Researcher: A phenylalanine juts from a helix of bacterial large ribosomal subunit protein uL29, and a 93-residue minibinder is modelled around it.

The target is: MKAKELIELTTAEIEQKLAQYKEELFNLRFQSATGQLENPARLRQVRKDIARCKTVLRERELGIERRKQG

The starting binder is: MDEFDRLRERTARRMEEKLEELIRQGIDPESAEARRELIRFFIDFVEREGFNVHFGLSKEEVVDRLLAKLEEEGVPSSPYAVIDALIRMHFED

Predicted starting complex, target first:
Amino acid sequence: MKAKELIELTTAEIEQKLAQYKEELFNLRFQSATGQLENPARLRQVRKDIARCKTVLRERELGIERRKQG
Amino acid sequence: MDEFDRLRERTARRMEEKLEELIRQGIDPESAEARRELIRFFIDFVEREGFNVHFGLSKEEVVDRLLAKLEEEGVPSSPYAVIDALIRMHFED
């Protein structure tokens, strides 16, 4: 999910997305560990999405909220 | 703490409880038997939590592959090292 799309979500929605990405990462890592991972690029994409979610959540915690553009 | 972080913590706790159970049963905690039982328990637990961990393999095939992966990673025989590796490999970045 692009950063632009994330900043339009509520904090609760971003936390839900973060949990979903972490679950997908678990599945991908398990597939990798058992030699069954078919799309290594998806692993990198999910890690980036997790990082984006964490960044937005941290910015909101610190009071730096981009959706207001102020 | 989100639900995934709580699951990681719960998984680690249940793995340690399983190890204590194996020890009470008289199983050498550093034995190959104990390692297989810990891995089997890990698979059963995460599958019960809704993860698809077979991908067309039998449970024993998954156990064998995880055992091979632990060996490849150089994980010590210590049961706590085995538990930590399983948690780190699947729940942590």

Modeller: That is target Phe26, with Phe30 a helical turn away and the charged Lys22 and Arg29 nearby. All structures and binding effects here are computed, not measured. Each trial makes substitutions in the parent, the best binder so far, and is compared with it.

Researcher: Is binding diminished in the F4Y, V53F, R65T variant?

Modeller: Yes, greatly, in the prediction. In the parent, Phe4 lies against target Lys22, Glu23 and Phe26, Val53 meets target Phe30, and Arg65 hydrogen-bonds to target Thr34's backbone. The variant cannot be placed reliably, so the cause is unclear.

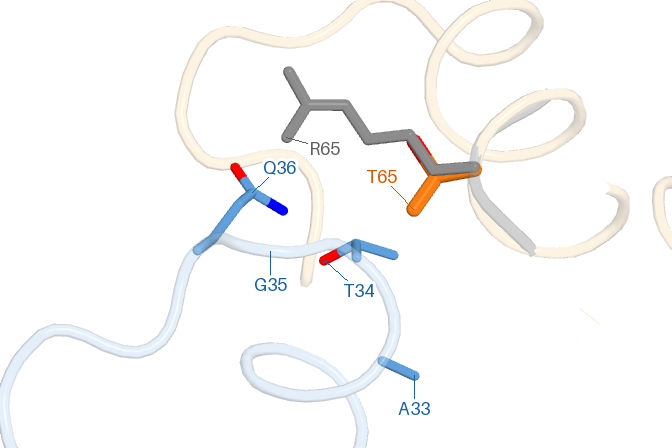
R65T, laid onto the parent's pose, with the old side chain gray, the new one orange, and target Ala33, Thr34, Gly35 and Gln36 blue. These views use one predicted model apiece and draw its polar contacts as dashes; the text goes by what most predictions agree on, which may be fewer bonds.

Researcher: Is binding better after F4T and K69D, or not?

Modeller: It's predicted to be worse, with no dependable pose. Threonine may cover less surface than the binder's Phe4 ring, and aspartate may not reach target Ala33 as Lys69 does.

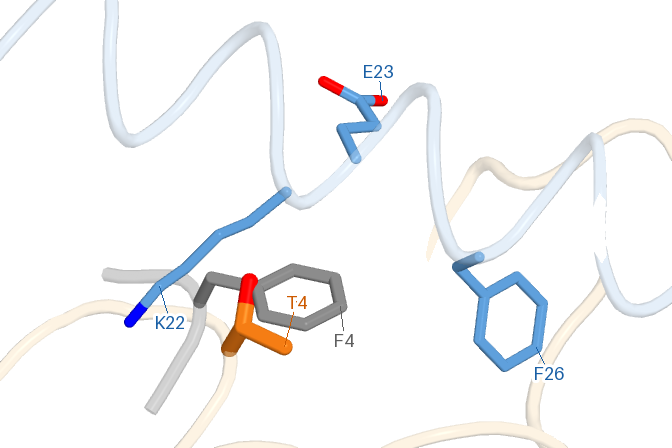
F4T beside target Lys22, Glu23 and Phe26.

Researcher: With N52K and H90F, is binding tightened or loosened?

Modeller: Tightened, by the look of the model, and this becomes the parent. Binder residue 52 goes from grazing target Asn27 to making a backbone hydrogen bond with it. Phe90 keeps histidine's contacts with target Phe26 and Phe30 and adds Arg29 and Ala33. A nonpolar ring plausibly suits that aromatic patch, though either substitution could be responsible. The gain comes despite binder Lys69 leaving Ala33 and two backbone bonds to Arg29 disappearing.

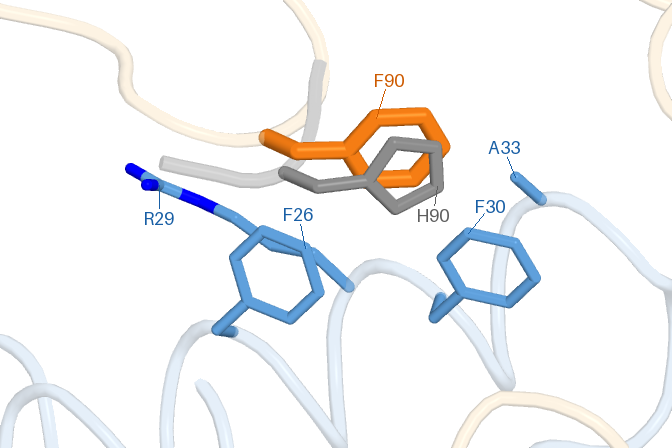
H90F among target Phe26, Arg29, Phe30 and Ala33.

Researcher: If F4R, V53F and L66V were made, would binding suffer?

Modeller: Yes, it is expected to suffer badly. All three original side chains touch target Phe26 or Phe30. Changing charge and size there may spoil the fit, but the new arrangement is uncertain.

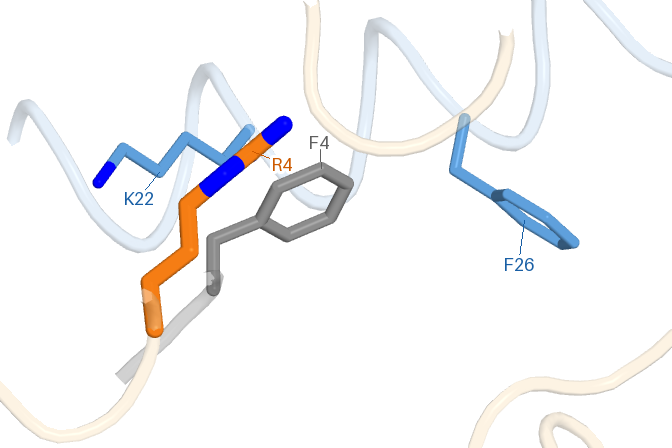
F4R beside target Lys22 and Phe26.

Researcher: Would dropping V46A with F51M from the panel mean missing a better binder?

Modeller: Yes, it's predicted to bind better, so it becomes the parent. Both positions still touch target Phe26, and Met51 retains target Glu23. Binder Lys52 now rests against target Asn27, and binder His54 gains a backbone bond to target Gln36. A smaller side chain and a more flexible one may let that loop settle.

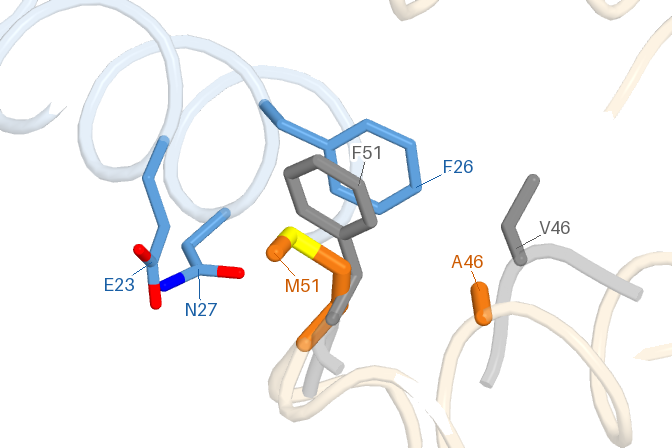
F51M and V46A near target Glu23, Phe26 and Asn27.

Researcher: Sort K52M with L66V into a bin: stronger, weaker or no change.

Modeller: No appreciable change is predicted, so the parent stays. Met52 keeps the packing and backbone bond with target Asn27, which apparently need no positive charge, and Val66 still reaches target Phe30.

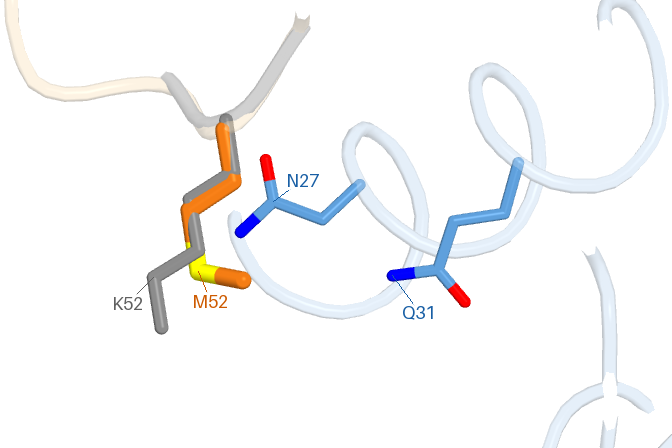
K52M beside target Asn27 and Gln31.

Researcher: Is binding diminished with D5E and M51F?

Modeller: Yes, sharply, in the model. Binder Asp5's salt bridge to target Lys22 disappears, and binder Asp2 and Phe4 lose some packing, while Phe51 touches the same residues as methionine. Glutamate may be too long for that bridge, although the restored ring could also contribute.

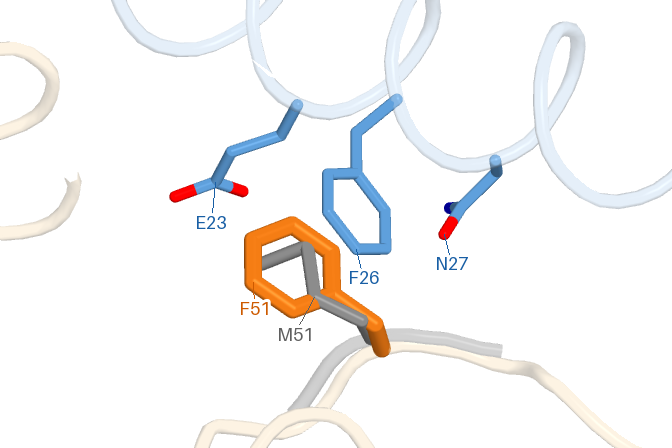
M51F near target Glu23, Phe26 and Asn27.

Researcher: Is binding better after F4H and F55H?

Modeller: No, computed binding is worse. Binder Phe4 spans target Ala19, Lys22, Glu23 and Phe26, whereas the smaller, more polar histidine keeps only Lys22. His55 gains a hydrogen bond to target Gln31 but leaves Gln36. The lost packing probably outweighs that bond.

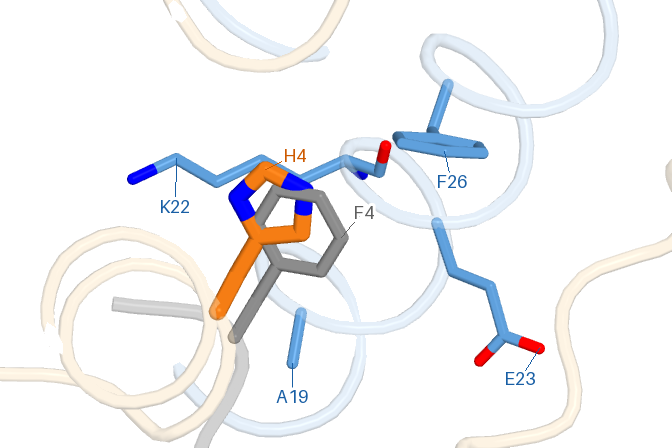
F4H with target Ala19, Lys22, Glu23 and Phe26.

Researcher: Do E9A, F55N and M89K tighten binding or loosen it?

Modeller: They tighten it in the prediction, and all three carry forward. Asn55 trades ring packing against target Gln31 and Gln36 for a backbone bond to Gln36, while binder His54 loses its own. A polar residue may suit this glutamine-rich edge. Binder position 9 still makes no lasting contact and 89 only brushes the target, so the contacts don't fully explain the gain.

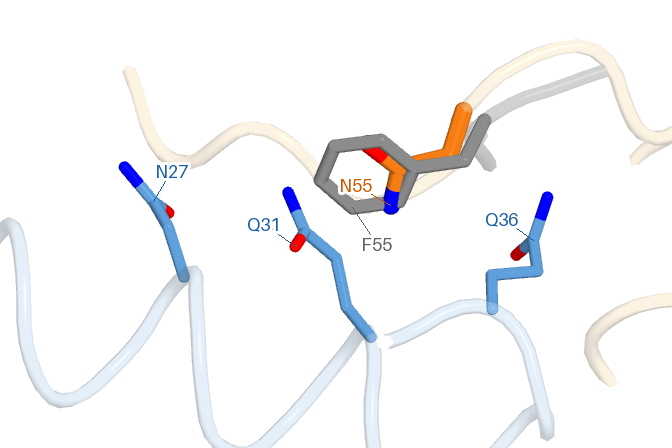
F55N near target Asn27, Gln31 and Gln36.

Researcher: Would binding suffer with D2Y and F90W?

Modeller: Yes, severely, according to the model, which finds no convincing pose. Tyrosine lacks the charge for binder Asp2's salt bridge to target Lys22, and tryptophan may be too large for the space by target Phe26 and Phe30.

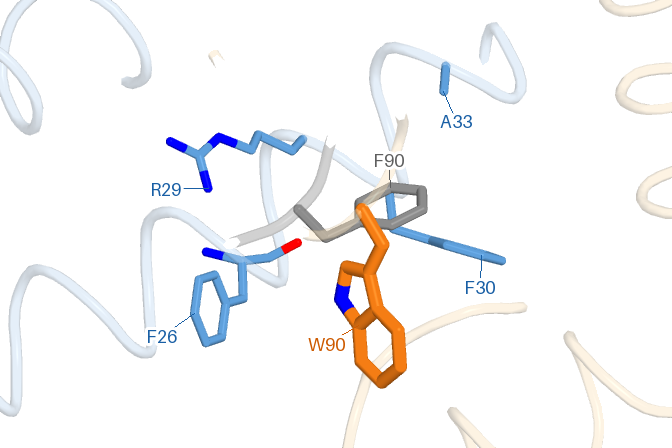
F90W among target Phe26, Arg29, Phe30 and Ala33.

Researcher: Would skipping V62T with F90S mean missing a better binder?

Modeller: No, predicted binding falls steeply. Binder Val62 and Phe90 both cover target Phe30, and small hydroxyl-bearing replacements would probably shield it poorly. There is no trustworthy pose to confirm that.

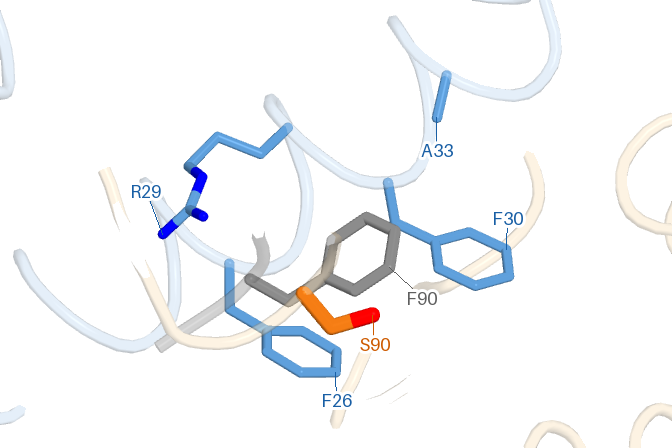
F90S among target Phe26, Arg29, Phe30 and Ala33.

Researcher: Which bin for F42Y with K52L: stronger, weaker or no change?

Modeller: Much weaker, as modelled. Tyr42 still meets target Phe26, but Leu52 moves from target Asn27 to Phe26 and Phe30, while binder Val53 leaves Phe30 for Asn27. Either the rearranged loop or a hydroxyl in nonpolar surroundings could be costly.

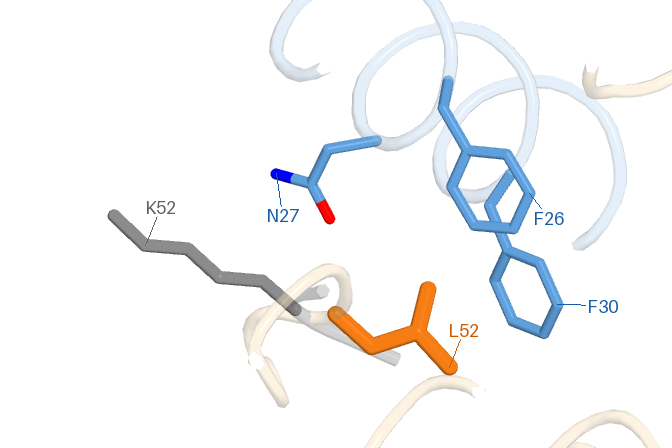
K52L near target Phe26, Asn27 and Phe30.

Researcher: Is binding diminished in the F4L, K52M variant?

Modeller: Yes, the predicted loss is large, and the pose is uncertain. K52M is tolerated alongside L66V, so suspicion falls on Leu4, which may not match a flat ring's reach from target Ala19 to Phe26.

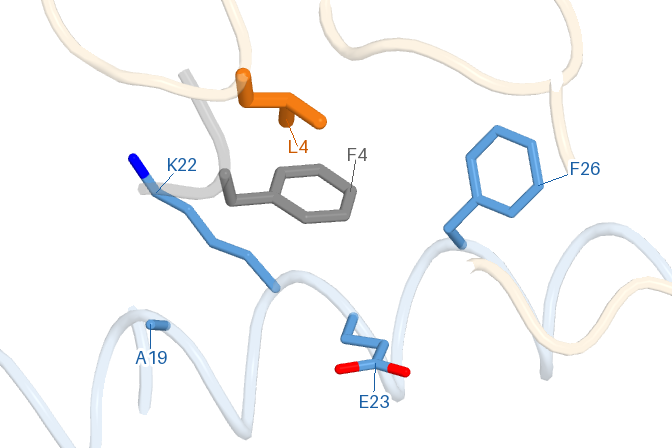
F4L with target Ala19, Lys22, Glu23 and Phe26.

Researcher: Is binding better after F42M, E92S and D93E, or not?

Modeller: It's predicted to be far worse. Met42 loses target Phe26 and only skims Phe30. Ser92 keeps the backbone bond to target Arg29, and Glu93 adds another while exchanging a backbone bond to target Lys54 for a salt bridge. The missing ring, with lost contacts at binder Lys52 and Asn55, may outweigh those additions.

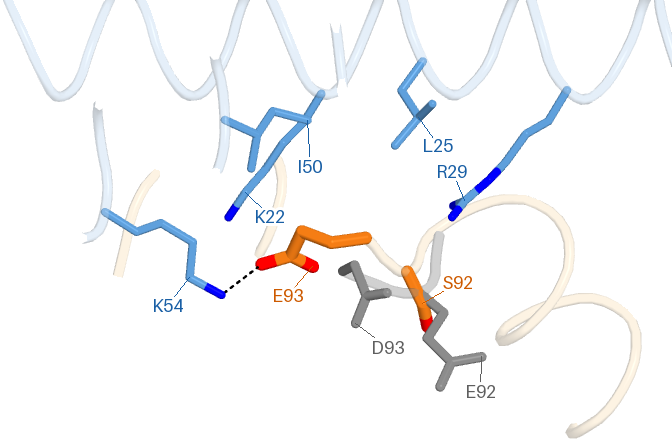
D93E and E92S near target Lys22, Arg29 and Lys54.

Researcher: With D2G and K52R, is binding tightened or loosened?

Modeller: Seemingly neither, in the model, and the parent stays. Arg52 holds target Asn27 as lysine does. Gly2 gives up target Ala19 and the Lys22 salt bridge, suggesting these contacts are dispensable, unless arginine compensates.

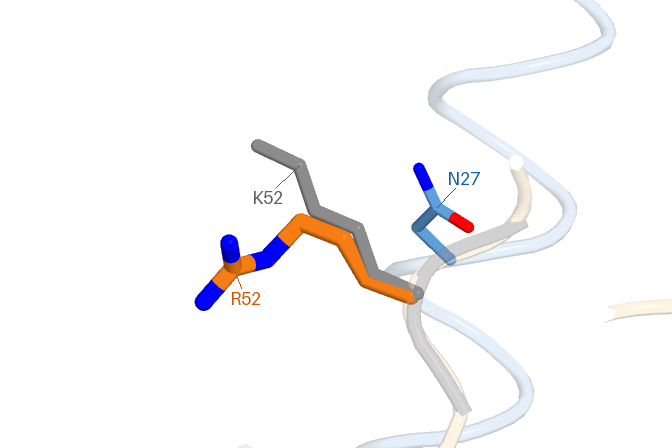
K52R beside target Asn27.

Researcher: If F91M and E92D were made, would binding suffer?

Modeller: No, it is expected to improve, making this the parent. Met91 keeps target Phe26, and Asp92 keeps the backbone bond to target Arg29. Binder Asp2 and Asp93 gain packing against target Leu18 and Lys22, respectively, so the pair may let the binder's ends sit closer.

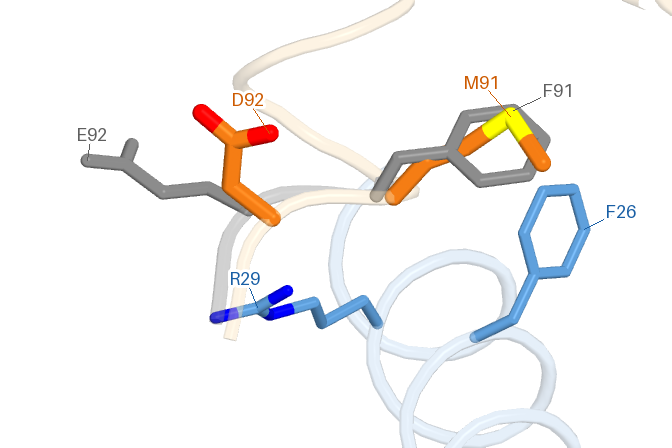
F91M and E92D beside target Phe26 and Arg29.

Researcher: Would leaving out V62A with L66F mean missing a better binder?

Modeller: No, computed binding declines. Ala62 loses target Phe30, while Phe66 extends from that ring to target Ala33 and Thr34. Binder Asn55 also loses its bond to target Gln36. Added bulk at one position apparently doesn't make up for the losses.

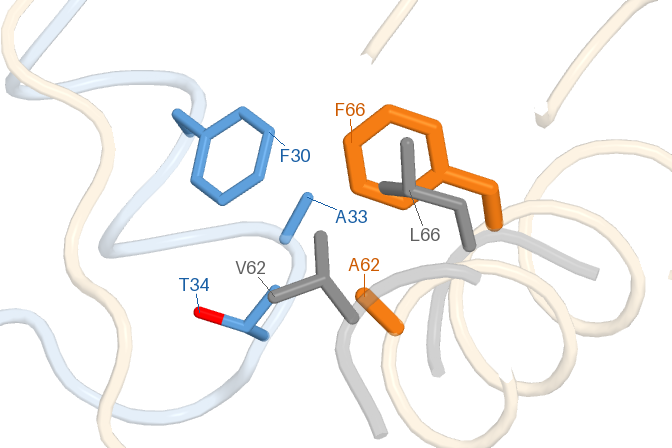
L66F and V62A near target Phe30, Ala33 and Thr34.

Researcher: Which design is best overall?

Modeller: The one carrying E9A, V46A, F51M, N52K, F55N, M89K, H90F, F91M and E92D, predicted to bind far better than the start.

Its sequence is: MDEFDRLRARTARRMEEKLEELIRQGIDPESAEARRELIRFFIDFAEREGMKVHNGLSKEEVVDRLLAKLEEEGVPSSPYAVIDALIRKFMDD

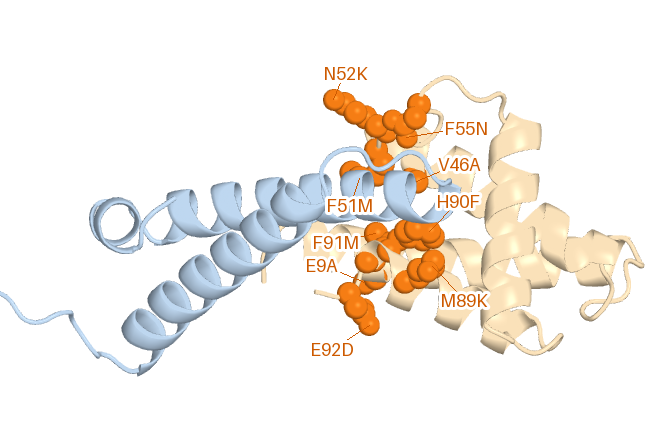
The final complex, with the target pale blue, the binder pale orange, and side chains that differ from the start as orange spheres.

Researcher: What does this target want from a binder?

Modeller: The predictions favor close nonpolar cover for target Phe26 and Phe30. On the binder, that means phenylalanines at 4, 42 and 90, supported by Ala46, Met51 and Met91 around the first ring and Val53, Val62 and Leu66 around the second. At the rim, they favor binder Asp5 and Asp93 pairing with the target's lysines, and backbone bonds from binder positions 52, 55 and 92 to target Asn27, Gln36 and Arg29, respectively. Position 52 accepts the long, flexible lysine, methionine or arginine.

They disfavor replacing those three phenylalanines, lengthening Asp5, or making Val62 smaller or polar. Since every trial combines substitutions, each single-position preference remains an inference.